# Redesigning an antibody against a bacterial acyl carrier protein

The target is a bacterial acyl carrier protein: MTFKYIIYIVEGNFINNEHRVMDKLITKYNLIFEEIFKIKVTDENKSRLVYKKYSQWDSLAQMTLIQSIEETFRIMIPFDEMMCIDSYEHGLDYLTDKLK

The starting antibody Fv, with heavy (HC) and light (LC) chains each numbered sequentially: VH: DVQLQESGPSLVKPSQTLSLTCSVTGDSISYGRWSWIRKFPGNRLEYMGFVDLKGKTGYNPSLKSRISITRDTSKNQYYLDLNSVTTEDTATYYCANDFDMYWGQGTLVTVSA VL: DIVLTQSPATLSVTPGNSVSLSCRASQSVKKLLHWYQQKSHESPRLLIKYGKILESGIPSRFSGSGSGTDFTLSINSVETEDFGMYFCQQSSSLPYTFGGGTKLEIK

Predicted complex (target, then binder):
Amino acid sequence: MTFKYIIYIVEGNFINNEHRVMDKLITKYNLIFEEIFKIKVTDENKSRLVYKKYSQWDSLAQMTLIQSIEETFRIMIPFDEMMCIDSYEHGLDYLTDKLK
Amino acid sequence: DVQLQESGPSLVKPSQTLSLTCSVTGDSISYGRWSWIRKFPGNRLEYMGFVDLKGKTGYNPSLKSRISITRDTSKNQYYLDLNSVTTEDTATYYCANDFDMYWGQGTLVTVSA
Amino acid sequence: DIVLTQSPATLSVTPGNSVSLSCRASQSVKKLLHWYQQKSHESPRLLIKYGKILESGIPSRFSGSGSGTDFTLSINSVETEDFGMYFCQQSSSLPYTFGGGTKLEIK
């Protein structure tokens, strides 16, 4: 059973398991940002992680981020969907939806 | 800050080739997909085609025998050539980035004898 | 080609009121529908991407909804700077196509 299927099995009334699966997803997602931008992701800085507003998040970093997400979560992100991931928050929303 | 700027002639005679340049600053054309879009009188927009990060092109079938899009990554520029123009090719021509969905200022090209 | 039909063609509104603009696709574009504003003598400005994602720097009075074939751009409490042309664009299938536009004008 892949990580992807574990997330989709845990819908509805299994709140504790959903939190555990979501915590693992967020941990891996944060590590991608932390490695690429050489930062620690915190509740305070998440809102500033915005494509081309955060100074290190340029076009090259975007492509690196997309590739790292694809590799880490074993998904394919079509070219026409890549800019759904234009901020930390929007990227997390996209990933959560994609892994359903 | 990223800017795309179209340049080239504003007047082209029928049967000639329309040639435009898009100069990009603040971003590298080596990443993403870079396109040409035109806006006709009357506000109709037409996606003309693109060149991508591997240099691969894709053209609107309505234009495919007449259109060529090329690039020069060392100059951070990409180009439109539209052959055998007619007065129906009169339009404002925009370069655009399909990835970030931002557009240049646009340049009006009039095709007239 | 995927045809995008925008309605109404012209929408007259008094500043402070809210409006909704419609875009209908001839076949499903899933969520791959984007909204642009174009004011006179300016280039198109991206407002909403992927049906509902507000572009950075765009005021929160703009919102998008819909998926598949039916999409709506909403402007809550229209301001004077909002008047101009609005276009939808699909990126589901090449060639990308655009709607015919809705002109938002002062009543």
């Amino acid at each position: 059973m892949t990580f992807k299927y574990i997330i989709y099995i845990v819908e509805g009334n299994f709140i504790n398991n959903e939190h555990r699966v979501m915590d693992k997803l967020i941990t891996k997602y944060n590590l991608i940002f932390e490695e690429i931008f050489k930062i620690k992701v915190t509740d305070e800085n998440k809102s500033r992680l915005v494509y081309k507003k955060y100074s290190q998040w340029d076009s090259l970093a975007q492509m690196t981020l997309i590739q790292s997400i694809e590799e880490t979560f074993r998904i394919m992100i079509p070219f026409d969907e890549m800019m759904c991931i234009d901020s930390y928050e929007h990227g997390l929303d996209y990933l959560t939806d994609k892994l359903k | 800050d990223v800017q795309l700027q179209e340049s080239g002639p504003s007047l082209v005679k029928p049967s000639q080739t329309l040639s435009l340049t898009c100069s990009v600053t603040g971003d590298s054309i080596s990443y993403g997909r870079w396109s040409w879009i035109r806006k006709f009188p009357g506000n109709r927009l037409e996606y003309m085609g693109f060149v991508d990060l591997k240099g691969k092109t894709g053209y609107n079938p309505s234009l495919k025998s007449r259109i060529s899009i090329t690039r020069d990554t060392s100059k951070n520029q990409y180009y439109l050539d539209l052959n055998s123009v007619t007065t129906e090719d009169t339009a404002t021509y925009y370069c655009a980035n399909d990835f970030d969905m931002y557009w240049g200022q646009g340049t009006l090209v009039t095709v007239s004898a | 080609d995927i045809v995008l039909t925008q309605s109404p063609a012209t929408l007259s509104v008094t500043p402070g009121n809210s409006v909704s603009l419609s875009c209908r696709a001839s076949q499903s574009v899933k969520k791959l529908l984007h909204w642009y504003q174009q004011k006179s003598h300016e280039s198109p400005r991206l407002l909403i991407k992927y049906g509902k994602i507000l572009e950075s720097g765009i005021p929160s009075r703009f919102s998008g909804s819909g998926s598949g074939t039916d999409f709506t751009l909403s402007i809550n409490s229209v301001e004077t700077e909002d008047f101009g042309m609005y276009f939808c664009q699909q990126s589901s299938s090449l060639p990308y196509t655009f709607g015919g536009g809705t002109k938002l004008e002062i009543k």

All structures and binding effects here come from computation, not from measurement.

## LC I53Y

With LC I53Y, computed binding goes up. The isoleucine in CDR-L2 rests against the target's H90. Tyrosine keeps that contact and adds a hydrogen bond to target D93, while LC K30 and LC K52 form salt bridges with target E81 and D93, respectively. An aromatic ring may be a better partner for the flat histidine. The substitution is kept.

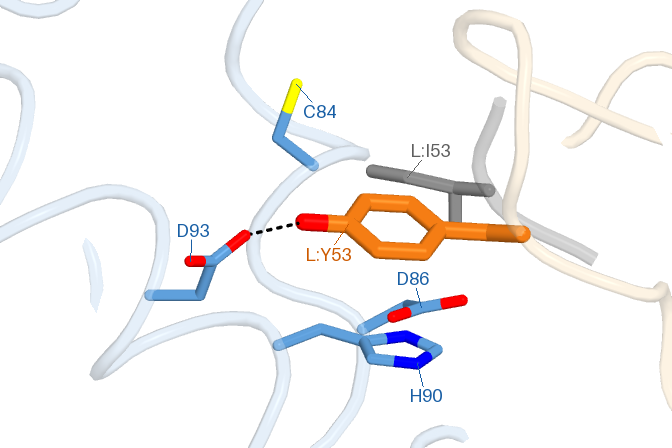
LC I53Y near target H90 and D93, with the old side chain in gray, the new one in orange and target residues in blue. Here and below, any dashes link polar atoms that lie close in one sampled model; a bond that most other predictions lack is treated as absent in the text.

## HC R33K, HC Y102W, LC L32V and LC Y96V

The modelled interface deteriorates when HC R33K, HC Y102W, LC L32V and LC Y96V are combined. HC R33 lies against target F79 and forms a salt bridge with D80, whereas lysine only grazes F79. LC V96 loses the tyrosine's hydrogen bond to D80, and LC V32 no longer reaches E81. HC position 102 has no stable contact either way. Losing two polar partners of D80 is a plausible cause, though the four effects cannot be separated.

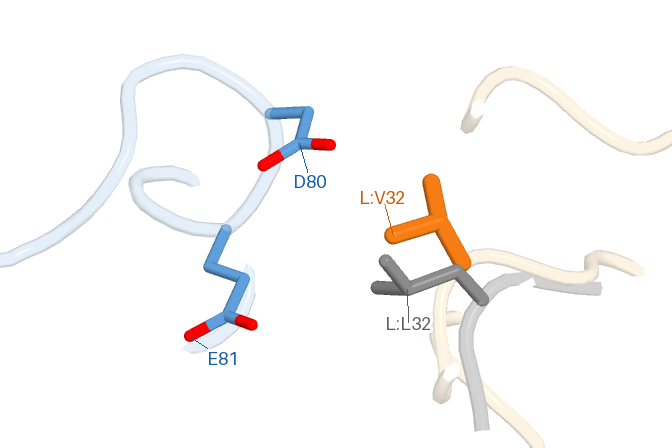
LC L32V beside target D80 and E81.

## HC R33W

HC R33W alone sends computed binding sharply down. The mutant has no reliable pose, so its contacts cannot be read. Arginine in this CDR-H1 position offers a long stem to target F79 and a positive tip to D80. Tryptophan could in principle cover F79, but it cannot make the salt bridge.

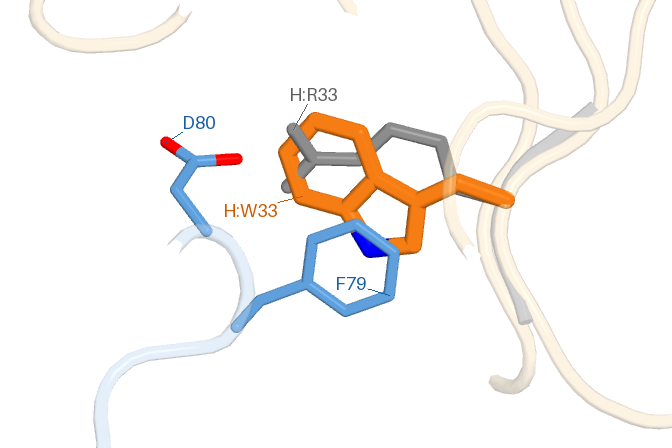
HC R33W laid onto the earlier design's pose, with target F79 and D80.

## HC D100N, LC K30H, LC L32P and LC K49Y

For the mutant carrying HC D100N, LC K30H, LC L32P and LC K49Y, the modelled interface deteriorates badly, and its placement becomes uncertain. Three of the replaced residues form salt bridges: HC D100 with target K52, LC K30 with E81, and the framework residue LC K49 with D86. Proline may also distort CDR-L1, where LC L32 touches target D80 and E81. Any of these could contribute.

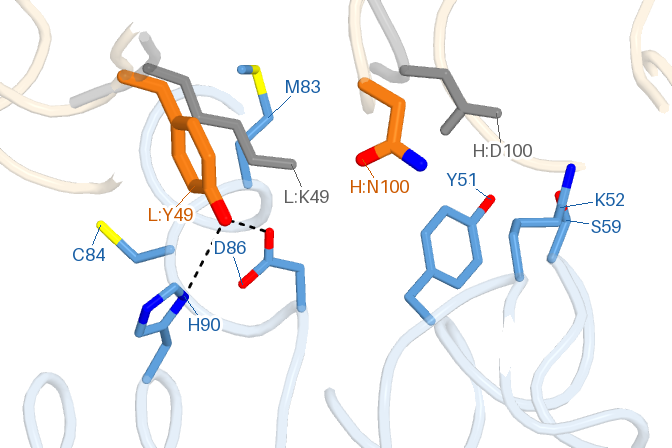
LC K49Y and HC D100N, with target residues including Y51, K52 and D86.

## HC F99L

Computed binding goes up with HC F99L. The phenylalanine in CDR-H3 sits against target Q62, F79, M82 and M83. Leucine gives up Q62 but retains the three hydrophobic partners. Elsewhere, LC Y53 gains contact with target C84 and LC S91 with D80, although LC K30 loses its salt bridge. A smaller, nonpolar side chain may let the surfaces settle together more comfortably. This becomes the best design so far.

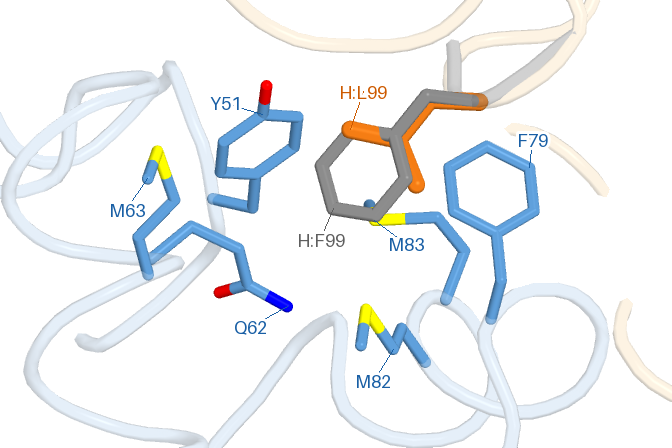
HC F99L among target Q62, M63, F79, M82 and M83.

## LC Y96K

LC Y96K leaves computed binding about level. The tyrosine in CDR-L3 touches target D80 and hydrogen-bonds to it. Lysine makes a salt bridge instead, while LC L32 loses its contact with D80. One polar partner seems about as useful as the other, and tyrosine stays for now.

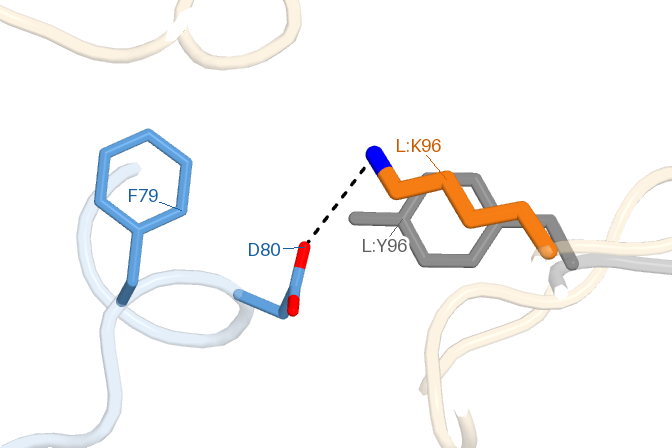
LC Y96K with target F79 and D80.

## HC R33T

With HC R33T, computed binding goes down steeply, and no dependable pose emerges. Threonine is short and uncharged, so it is unlikely to replace arginine's contacts with target F79 and D80. Since both a bulky and a small replacement fare poorly, reach and charge together probably matter.

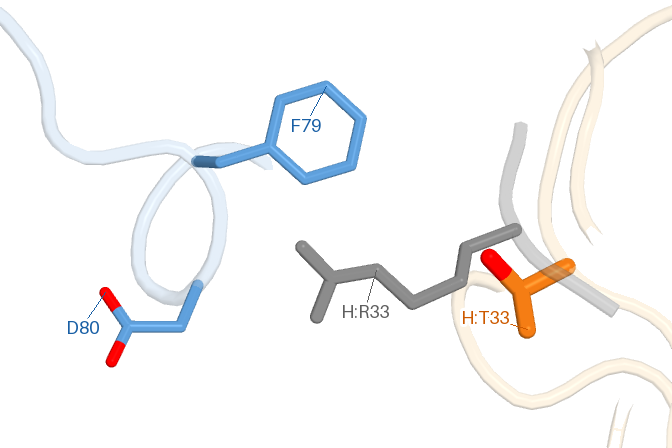
HC R33T next to target F79 and D80.

## HC R33G and LC Y96W

Pairing HC R33G with LC Y96W makes the modelled interface deteriorate severely, leaving no trustworthy pose. Both original residues make polar contacts with target D80. Glycine has no side chain to offer, and tryptophan lacks tyrosine's hydroxyl. Losing the arginine could be enough to explain this, so the mutant says little about LC W96 itself.

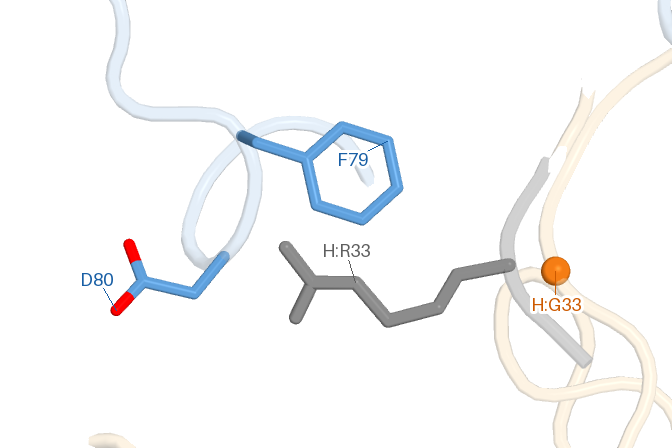
HC R33G by target F79 and D80.

## HC Y31I and LC E55Q

The modelled interface improves with HC Y31I and LC E55Q. In CDR-H1, tyrosine touches target L60, while isoleucine touches both S59 and L60. In CDR-L2, the glutamate sits near the similarly negative target D86, and glutamine makes no lasting contact. LC S56 also regains a hydrogen bond to target K53. Closer packing, relief of repulsion or both could account for the gain. Both substitutions are carried forward.

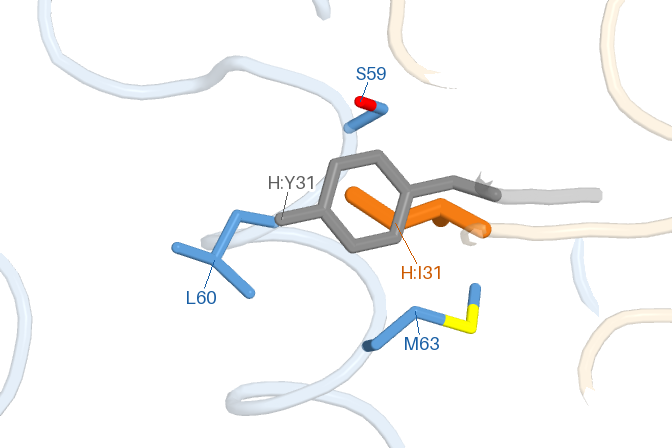
HC Y31I alongside target S59, L60 and M63.

## HC K56S, HC D98E, LC K30R and LC Y96K

Together, HC K56S, HC D98E, LC K30R and LC Y96K make computed binding go up. LC R30 forms a salt bridge with target E81, where the lysine no longer had a stable contact. LC K96 again swaps a hydrogen bond to D80 for a salt bridge. HC E98 touches F79 as the aspartate did, but brings negative charge near D80. HC position 56 has no steady contact before or after.

Added positive charge against this acidic patch is a reasonable explanation, but LC Y96K was neutral alone and the others are not isolated. All four enter the best design so far.

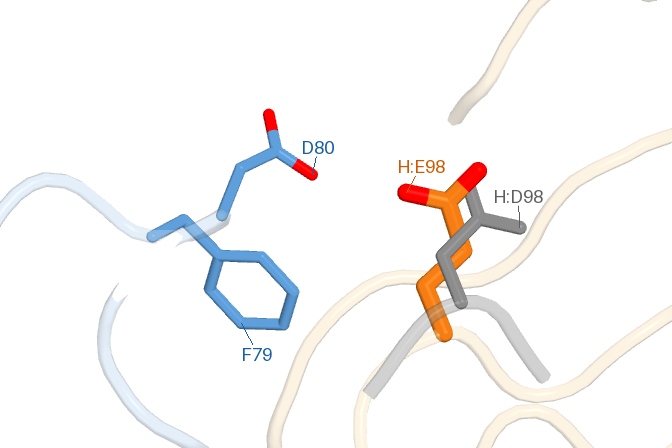
HC D98E near target F79 and D80.

## HC D100R and LC K31H

Computed binding goes down heavily with HC D100R and LC K31H. HC D100, in CDR-H3, hydrogen-bonds to target Y51 and forms a salt bridge with K52. Arginine still touches both, but loses those bonds and puts positive charge beside the lysine. HC D27 loses its bridge to K52 too. LC position 31 only brushes the target in either form, making the charge reversal the likelier cause.

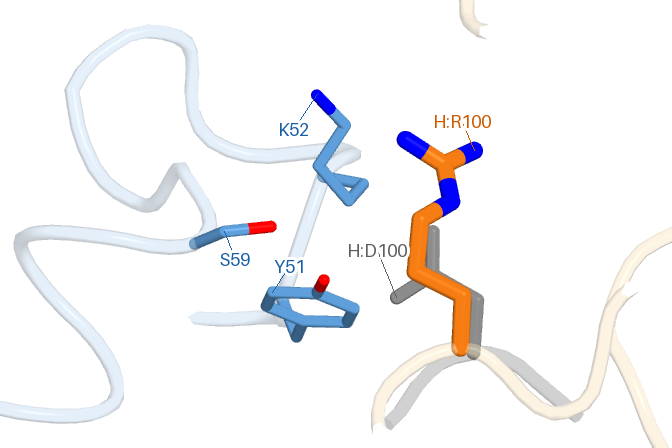
HC D100R with target Y51, K52 and S59.

## HC D27E, HC D100A, LC S56E and LC S91W

The combination of HC D27E, HC D100A, LC S56E and LC S91W makes the modelled interface deteriorate greatly. HC E27 preserves the bonds to target K52 and S59, LC W91 still touches D80, and LC E56 turns a hydrogen bond with K53 into a salt bridge. HC A100, however, scarcely reaches Y51 and loses K52. That is the clearest loss, although the bulky tryptophan could also play a part.

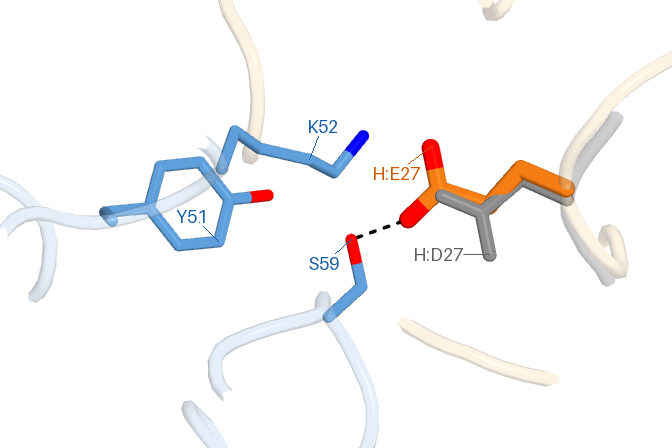
HC D27E near target Y51, K52 and S59.

## HC R33Y and LC R30E

HC R33Y with LC R30E drives computed binding far down. The tyrosine keeps contact with target F79 but loses the salt bridge to D80. The glutamate faces target E81 with a like charge where arginine had paired with it. Bonds from LC K52 and LC Y53 to target D93 return, but apparently cannot make up for the lost positive charges.

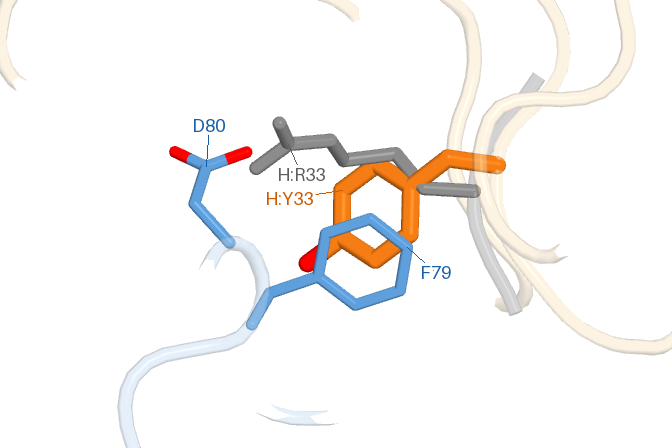
HC R33Y beside target F79 and D80.

## LC Y53F

The modelled interface holds steady with LC Y53F. In the best design so far, the tyrosine rests on target H90 without its earlier hydrogen bond to D93, and phenylalanine does the same. This suggests that the ring matters more than the hydroxyl. Tyrosine is retained.

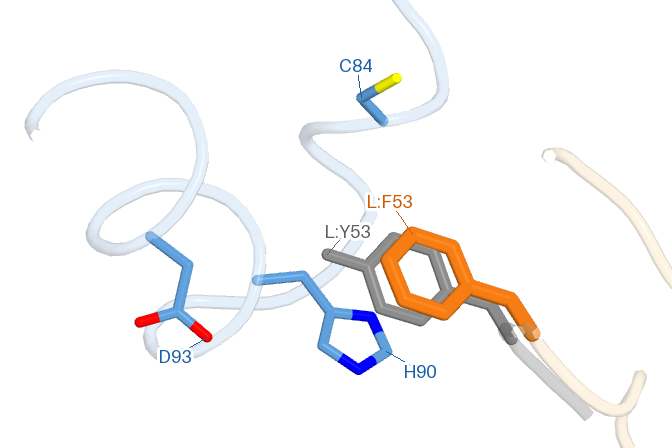
LC Y53F with target C84, H90 and D93.

## HC G32A

HC G32A makes little difference to computed binding. Glycine and alanine both only skim target F79, so the added methyl group finds little to do. A few other contacts disappear, including the salt bridge from HC D27 to target K52, at no evident cost. Glycine stays.

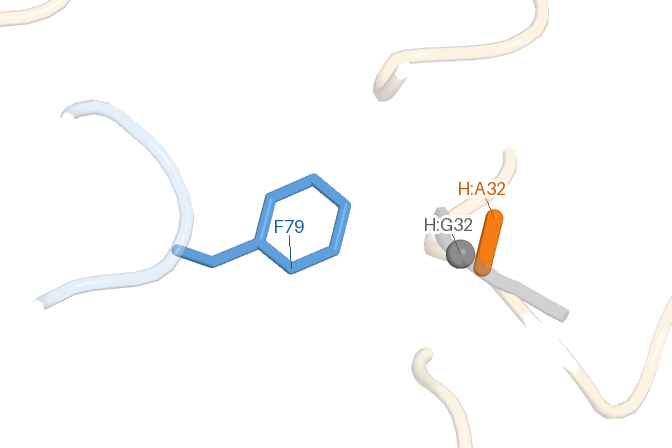
HC G32A near target F79.

## HC D27S

Computed binding is essentially unchanged by HC D27S. The aspartate in CDR-H1 forms a salt bridge with target K52 and a hydrogen bond with S59, while serine merely brushes S59. These bonds appear dispensable, perhaps because HC D100 also pairs with K52. The substitution is not adopted.

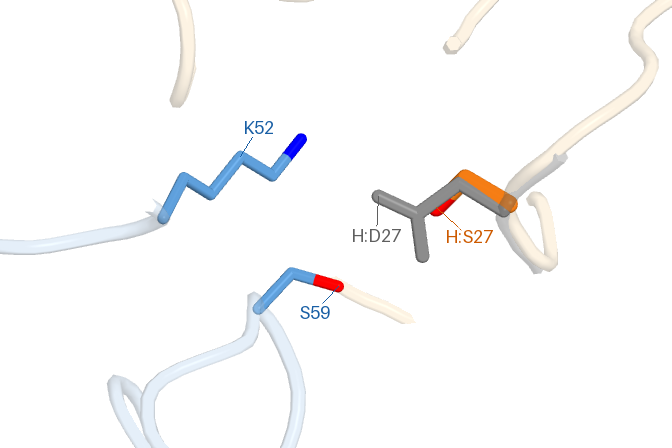
HC D27S by target K52 and S59.

## HC D100Y, LC L32F, LC S56D and LC S91V

With HC D100Y, LC L32F, LC S56D and LC S91V, the modelled interface deteriorates sharply. HC Y100 lies against target Y51 and K52 but lacks the aspartate's hydrogen bond and salt bridge. LC F32 and LC V91 maintain contact with E81 and D80, respectively, and LC D56 gains a salt bridge to K53. Packing alone seems a poor replacement for HC D100, though the other substitutions may share responsibility.

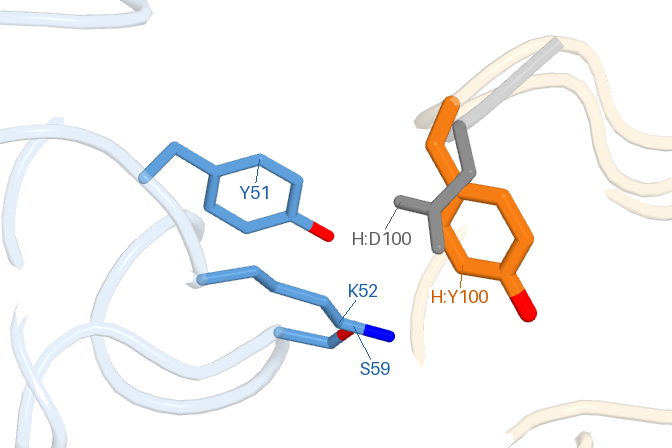
HC D100Y with target Y51, K52 and S59.

## The best design

The best design overall carries HC Y31I, K56S, D98E and F99L, plus LC K30R, I53Y, E55Q and Y96K. Its computed binding is far above that of the starting antibody, and its interface is predicted with confidence.

Its sequence is: VH: DVQLQESGPSLVKPSQTLSLTCSVTGDSISIGRWSWIRKFPGNRLEYMGFVDLKGSTGYNPSLKSRISITRDTSKNQYYLDLNSVTTEDTATYYCANELDMYWGQGTLVTVSA VL: DIVLTQSPATLSVTPGNSVSLSCRASQSVRKLLHWYQQKSHESPRLLIKYGKYLQSGIPSRFSGSGSGTDFTLSINSVETEDFGMYFCQQSSSLPKTFGGGTKLEIK

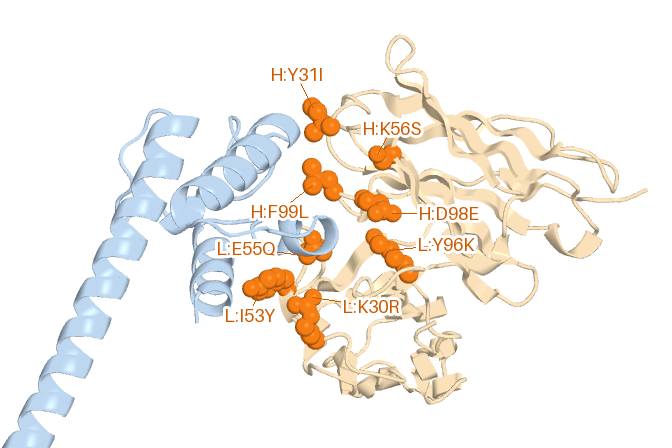
The whole final complex, with the target in pale blue, the binder in pale orange and side chains that differ from the start as orange spheres.

## What this target wants

The predictions favor arginine at HC 33, spanning target F79 and D80. Every mutant replacing it fares worse, including two that change nothing else. They also favor aspartate at HC 100, facing target Y51 and K52, although that position is only ever changed alongside others.

The hydrophobic patch around target F79 and M83 prefers leucine to phenylalanine at HC 99. Target H90 suits an aromatic ring at LC 53, either tyrosine or phenylalanine. LC Y50, never varied, hydrogen-bonds to the backbone of target D80 and M83, and HC I31 covers S59 and L60.

The target's acidic residues are met by positive or hydrogen-bonding partners: lysine or tyrosine at LC 96 for D80, LC R30 for E81, and LC K49 for D86, with neutral LC Q55 replacing a nearby negative charge. HC 27 tolerates serine and HC 32 tolerates alanine.

The predictions argue against putting negative charge opposite target E81 or positive charge opposite K52, and above all against giving up the salt bridges of HC R33 and HC D100, even when new contacts appear elsewhere.